Designing a nanobody against a Pseudoalteromonas rubra phage tail protein

The target is a phage tail protein from Pseudoalteromonas rubra, or possibly one domain of it.

Target sequence: MKLKKLANLKNVRIEMPIDFELGGVAFKFTALVKLVTQADIDDINKNKTSDPEIVSQLLVGWTGFTDEGEDVPYSQGVKAEMLAFPGIANRLATACLQAQYAVQEKN

Starting nanobody, numbered sequentially along the chain: QVQLQESGGGLVQPGGSLRLSCAASGDISSFYFMGWYRQSPGKQRELVATIGSFGSTFHVYSVKGRFTISRENAKNAWYLQMNSLKPEDTGVYYCHAVLRYLPGSWGQGTQVTVSS

In silico complex, binder last:
């Protein structure tokens, strides 16, 4: 890597608000999304990567996720359960891709 | 292929308002999100606002509370309502659509000039 400060971008997590309903069930939390390159996005399109696969690659955490008042820590198991529903997978994949273009400096 | 065309730019005084439109032709059934970007002469293109296919929006801090991105699904159109315009908002405004399985698409741009 010729520009060494680019290595710090691998540690960036984009905070992306999630707030939707599916079948009357609410999903509200802050997604932590991995920052990727334009080449990575181009590969997603070229390979016809599915919505669950996009989320598996780009969603790396969350905060503020609750279920009946109880905190839901990020886990691969809970993530996999959500991704089994096409409507959830599509919404999360959309947010993960949108996050790549919404990165900005803090105040 | 999707083709995008911006409109609604112009010359306005500080404090004025403009509404930009982005019209799509072609198949946008697979779109993930759309964004408005702007570019001043000699500067890099910068994000202004985005809207996802399910209506989630994001506005950069410098325009939050002044600009509003929206979508009108029935007309394959997106809008940027720009209120309380400042001279630093001057630039060429572009719409950008990101599609499932397809390369992103850019419009040709519309000039916004905020000057007394």
């Amino acid at each position: 890597m010729k520009l060494k400060k680019l290595a710090n971008l691998k540690n960036v997590r984009i905070e992306m608000p999630i707030d939707f309903e599916l079948g009357g069930v609410a999903f509200k939390f802050t997604a932590l999304v991995k920052l990727v390159t334009q080449a990575d996005i181009d590969d997603i399109n070229k390979n016809k990567t599915s919505d669950p696969e996009i989320v598996s690659q780009l969603l790396v955490g969350w905060t503020g996720f609750t279920d009946e008042g109880e905190d839901v820590p990020y886990s691969q198991g809970v993530k996999a359960e959500m991704l089994a529903f096409p409507g959830i997978a599509n919404r999360l994949a959309t947010a993960c891709l949108q996050a790549q273009y919404a990165v900005q400096e803090k105040n | 292929q999707v083709q995008l065309q911006e409109s609604g730019g112009g010359l306005v005084q500080p404090g004025g308002s403009l509404r930009l439109s982005c019209a799509a032709s072609g198949d946008i059934s697979s779109f993930y999100f759309m964004g408005w970007y702007r570019q001043s002469p000699g500067k890099q293109r910068e994000l202004v606002a985005t809207i996802g296919s399910f209506g989630s929006t994001f506005h950069v801090y410098s325009v939050k509370g002044r600009f509003t991105i929206s979508r009108e699904n029935a007309k394959n159109a997106w809008y940027l309502q720009m209120n309380s315009l400042k001279p630093e908002d001057t630039g060429v405004y572009y719409c950008h659509a990101v599609l499932r399985y397809l390369p992103g698409s850019w419009g040709q741009g519309t000039q916004v000039t905020v000057s007394s």

Every structure described here, and every gain, loss or tie, is computed rather than measured.

The first mutant combines Tyr32Ala and Phe33Tyr in the binder's CDR1 loop, and it scores below the starting design. One substitution removes an aromatic ring and the other adds a hydroxyl. Neither design has a reliable placement on the target, so contacts cannot explain the drop. The starting design remains the parent sequence, meaning the best so far, on which each new mutant is built.

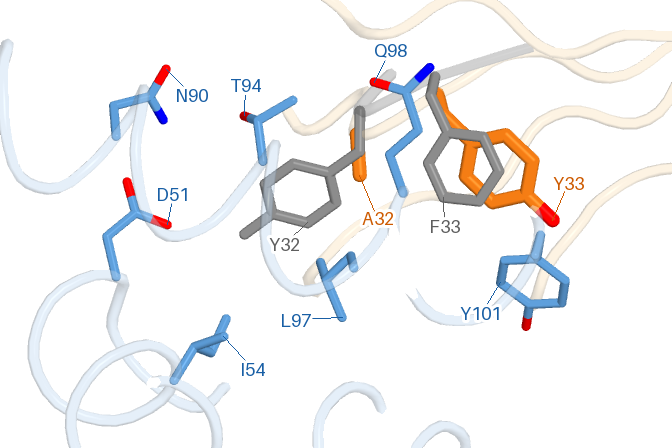
Tyr32Ala and Phe33Tyr, with old side chains in gray, new ones in orange, and target residues including Thr94, Leu97 and Gln98 in blue. In every panel, a dashed line is a polar contact in that particular model; some don't hold up in repeat predictions, and the text doesn't count them.

Phe33Gln also lowers predicted affinity. A flexible polar amide replaces the hydrophobic ring, which may mean that this position prefers a nonpolar group, though the binding geometry is still uncertain.

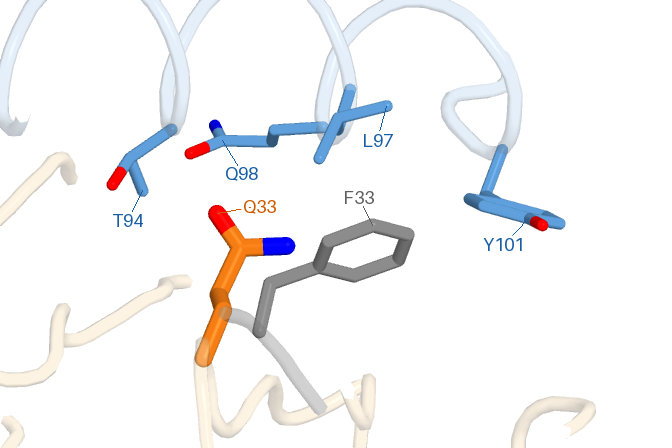
Phe33Gln beside target Thr94, Leu97, Gln98 and Tyr101.

Arg100Tyr, in CDR3, scores below the parent sequence. It gives up a long, positively charged side chain for a neutral ring, but without a dependable complex the loss cannot be traced to a contact.

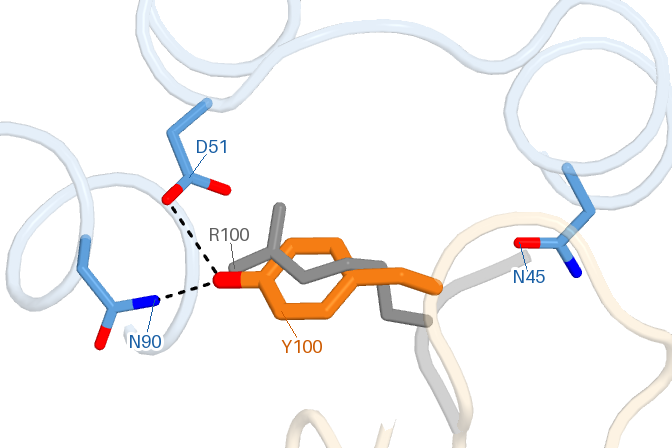
Arg100Tyr with target Asn45, Asp51 and Asn90.

Phe58Tyr, in CDR2, leaves predicted affinity about the same and is not kept. The added hydroxyl does nothing evident to settle the nanobody's placement.

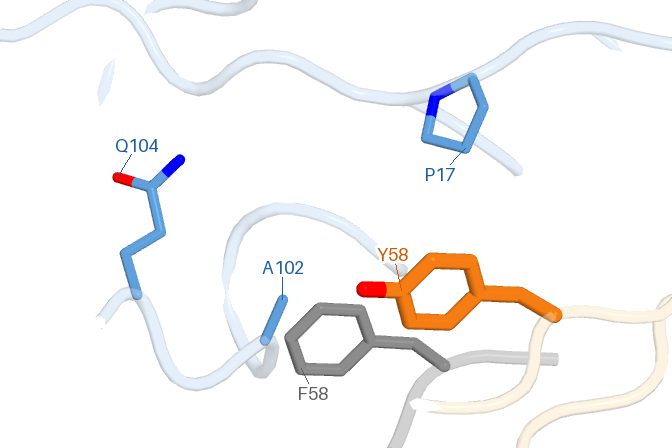
Phe58Tyr near target Pro17, Ala102 and Gln104.

With Phe33Tyr and Ser56Thr together, predicted affinity is lower. Both are conservative, and the complex stays unresolved. Tyrosine at 33 has now appeared in two poorer mutants, but never alone, so its own effect is unknown.

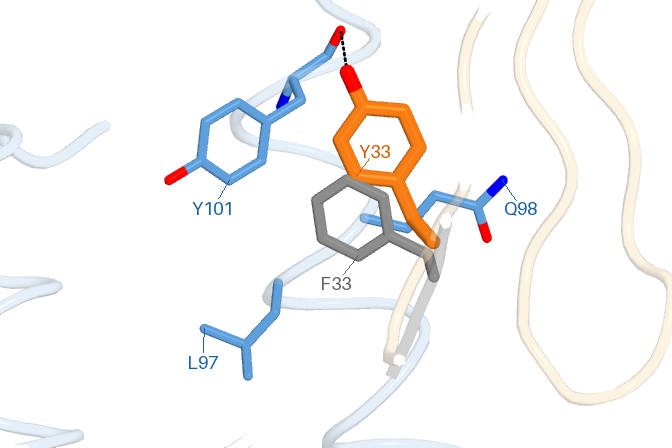
Phe33Tyr beside target Leu97, Gln98 and Tyr101.

Tyr32Asp scores far above the parent sequence and takes its place. The nanobody now adopts a well-defined position, with Asp32 resting against target Thr94 and hydrogen bonding to it. A short carboxylate is a good partner for a threonine hydroxyl, and it plausibly fits beside this helix more easily than a bulky ring. Since the old tyrosine's contacts are unknown, the benefit could come from removing it as much as from adding aspartate.

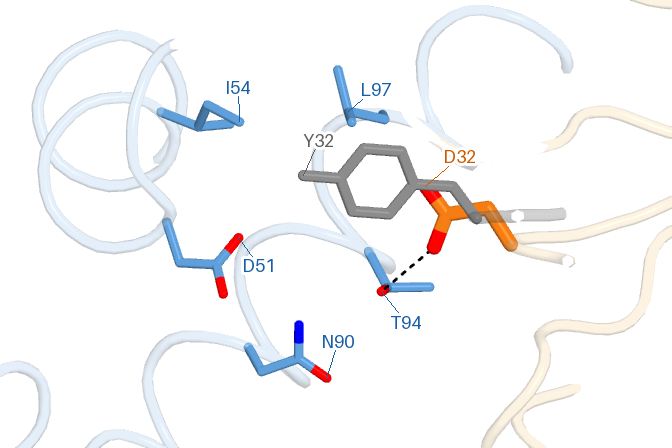
Tyr32Asp with target Asp51, Ile54, Asn90, Thr94 and Leu97.

On this new background, Phe33Ile gives far lower predicted affinity. In the parent sequence, Phe33 lies against Leu97, Gln98 and Tyr101 of the target helix; with isoleucine, the complex is no longer well defined. Hydrophobicity alone seems insufficient, perhaps because a branched chain cannot cover the surface that a flat ring does.

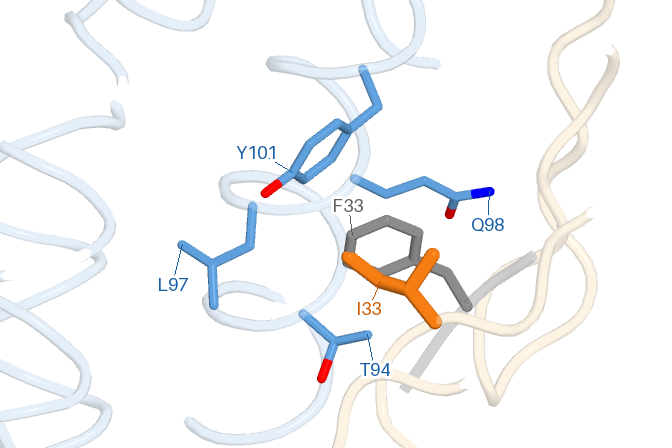
Phe33Ile facing target Leu97, Gln98 and Tyr101.

The mutant pairing Ile51Leu in CDR2 with Tyr101Phe in CDR3 scores far below the parent sequence. Ile51 only grazes target Gln98, whereas the binder's Tyr101 nestles against target Ile44, Asn45 and Lys48 and hydrogen bonds to the backbone of Thr49. The mutant has no trustworthy placement. Loss of the tyrosine hydroxyl is a likely cause, although Ile51Leu could also disturb its own loop.

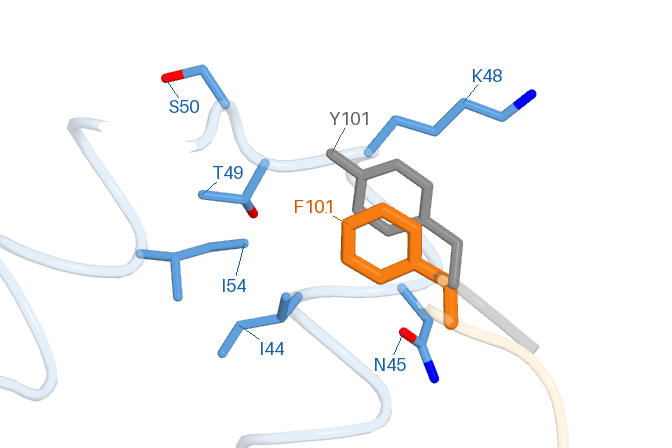
Binder Tyr101Phe among target Ile44, Asn45, Lys48 and Thr49.

Predicted affinity is far lower with Phe33Ser. A small polar side chain can replace little of the ring's contact with target Leu97, Gln98 and Tyr101, and the binding geometry becomes uncertain. Together with glutamine and isoleucine, this suggests that both the shape and the nonpolar face of phenylalanine matter.

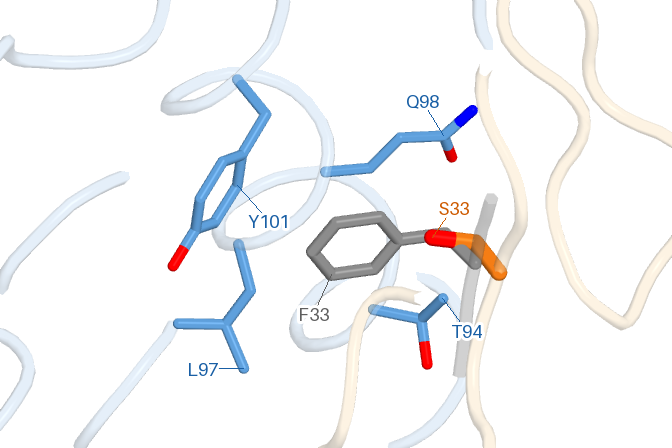
Phe33Ser, overlaid on the parent complex, with target Leu97, Gln98 and Tyr101.

Phe54Pro with Arg100Tyr scores far below the parent sequence. Phe54 had leaned on target Asn90, Arg91 and Thr94, while Arg100 formed a salt bridge with target Asp51, hydrogen bonded to Thr94 and touched Leu97. Proline removes the aromatic surface and constrains the backbone, and tyrosine cannot supply the positive charge. Either could explain why the mutant finds no clear position.

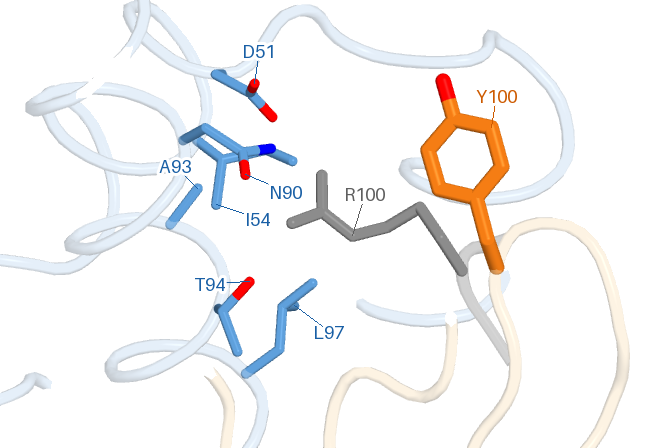
Arg100Tyr, overlaid on the parent complex, with target Asp51, Thr94 and Leu97.

Ser56Ala, in CDR2, lowers predicted affinity. Serine hydrogen bonds to target Gln98, whereas alanine, lacking a hydroxyl, does so through its backbone. Binder Phe58 also loses contact with target Gln104, so the cost may include a small shift of the loop.

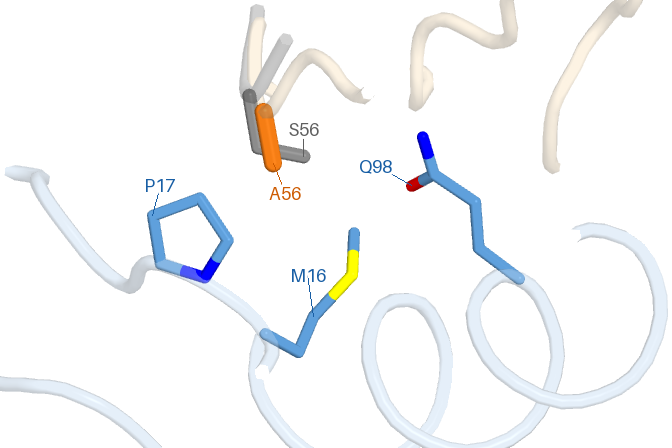
Ser56Ala near target Met16, Pro17 and Gln98.

Gly52Phe and Pro103Gln together give higher predicted affinity, and both enter the parent sequence. Gly52 scarcely reached target Gln98, but the new ring contacts Met16, Thr94, Ala95 and Gln98, apparently filling space between a target strand and the helix. Gln103 just brushes target Asn45, where proline had no lasting contact. Phe52 therefore looks the likelier contributor, though it is not tested alone.

Neighboring contacts change too. Binder Phe54 gains target Phe20, and Ser56 moves its hydrogen bond from target Gln98 to the backbone of Asp19. Asp32 loses its hydrogen bond to target Thr94, suggesting that this bond is dispensable here.

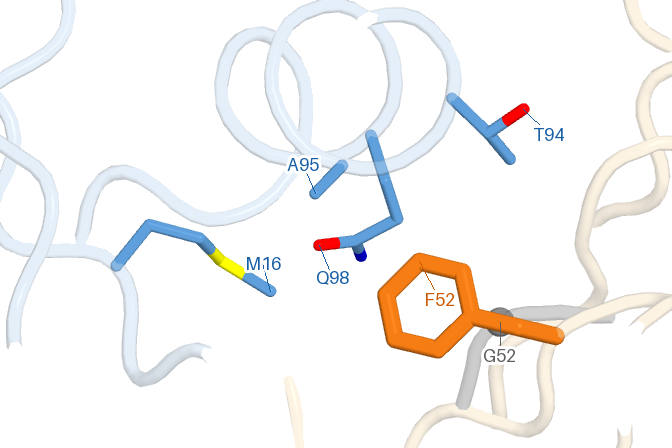
Gly52Phe among target Met16, Thr94, Ala95 and Gln98.

Leu99Ile, in CDR3, scores above the updated parent sequence and is carried forward. Neither residue consistently touches the target, so contacts do not explain the gain. Branching closer to the backbone might help position the binder's neighboring Arg100 and Tyr101, but that is conjecture.

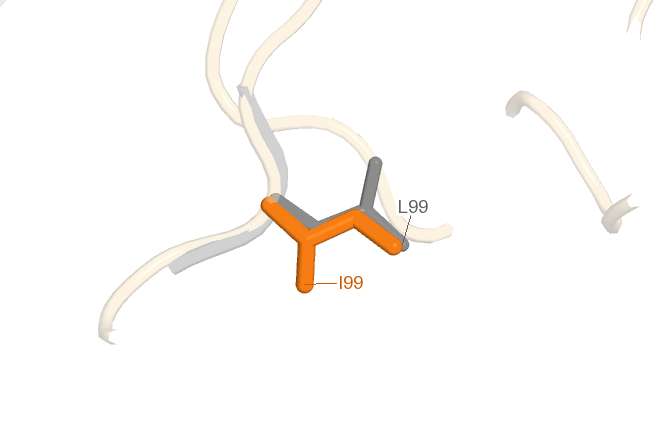
Leu99Ile, with no target residue near enough to be drawn.

Phe58Leu scores about level with the parent sequence and is not adopted. Phenylalanine rests on target Pro17, while leucine touches both Met16 and Pro17. This nonpolar patch seems to accept either an aromatic or an aliphatic partner.

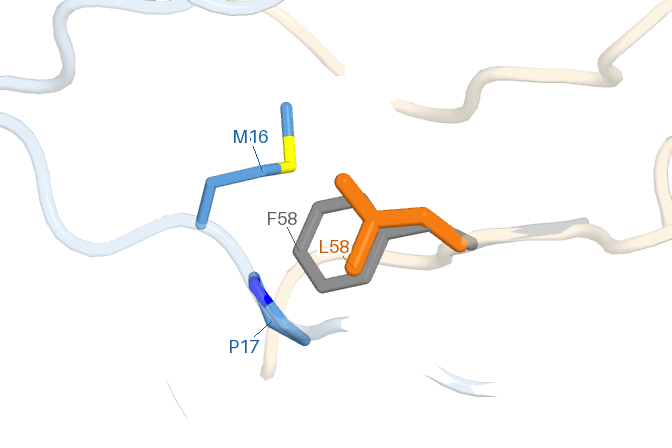
Phe58Leu against target Met16 and Pro17.

For Thr50Ile, in CDR2, predicted affinity is far lower. Thr50 sits against target Gln98 and hydrogen bonds to it, and the mutant cannot be placed reliably. Isoleucine keeps the branching but replaces the hydroxyl with a larger hydrocarbon group, which probably crowds the glutamine and deprives it of a polar partner.

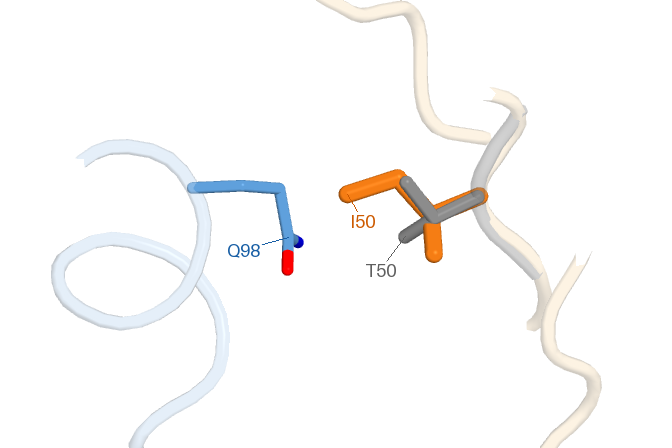
Thr50Ile, overlaid on the parent complex, with target Gln98.

Combining Ser56Asn with His96Asn gives a mutant that scores far below the parent sequence. Ser56 had hydrogen bonded to the backbone of target Asp19, and His96, in CDR3, lay against target Tyr101. Asparagine may be too long for the first role or lack the ring for the second. The mutant's geometry is uncertain, and the two effects cannot be separated.

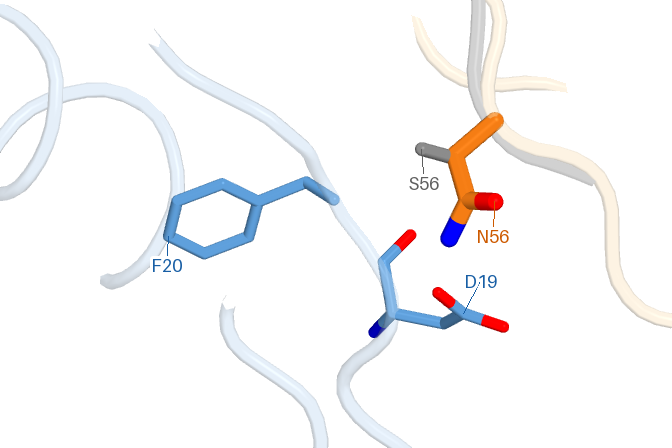
Ser56Asn, overlaid on the parent complex, with target Asp19 and Phe20.

Phe52Ala with Tyr101Arg makes predicted affinity far lower. Alanine removes the ring between target Met16 and the helix. Arginine replaces the tyrosine that lay along target Ile44, Asn45, Lys48 and Thr49, and its charge may be unwelcome near that lysine. No dependable complex remains. Since earlier designs held their position with only glycine at 52, Tyr101Arg is a reasonable suspect, though both substitutions may contribute.

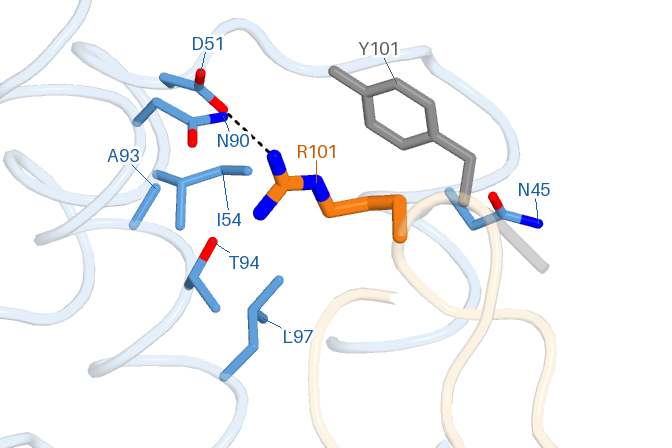
Binder Tyr101Arg with target residues including Asn45, Asp51 and Ile54.

The best design overall carries Tyr32Asp, Gly52Phe, Leu99Ile and Pro103Gln. It scores far above the starting nanobody, and its interface is predicted with confidence.

Final sequence: QVQLQESGGGLVQPGGSLRLSCAASGDISSFDFMGWYRQSPGKQRELVATIFSFGSTFHVYSVKGRFTISRENAKNAWYLQMNSLKPEDTGVYYCHAVIRYLQGSWGQGTQVTVSS

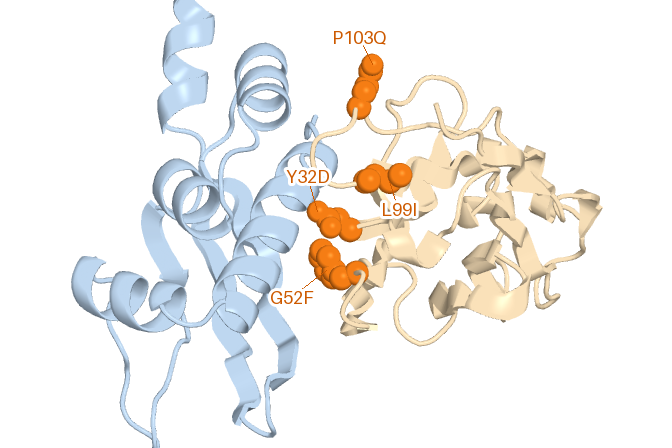
The final complex, with the target in pale blue, the binder in pale orange and the substituted side chains as orange spheres.

The predictions favor a binder that covers the target helix from Arg91 to Ala102 with rings and well-placed polar groups. Binder Phe33 covers target Leu97, Gln98 and Tyr101, while Phe52 and Phe54 span from the helix to Met16 and Phe20. Position 32 does far better as a short aspartate than as tyrosine, and position 50 favors a small hydroxyl-bearing partner for target Gln98. Binder His96 and the framework residue Tyr37 meet target Tyr101, and framework Leu47 reaches target Ala102 and Gln104, although neither framework position is varied.

In CDR3, the modelled interface uses a positive Arg100 opposite target Asp51, and a tyrosine at 101 that offers both a ring and a hydrogen bond to the backbone of target Thr49. Isoleucine is preferred to leucine at 99 despite making no steady contact. In CDR2, serine suits position 56, and position 58 accepts phenylalanine or leucine.

The clearest things to avoid, according to these predictions, are replacing Phe33, removing the hydroxyl at 50 or 56, and exchanging Arg100 for tyrosine. Changes to the binder's Phe52, Phe54, His96 and Tyr101 also look risky, though that evidence comes only from double mutants.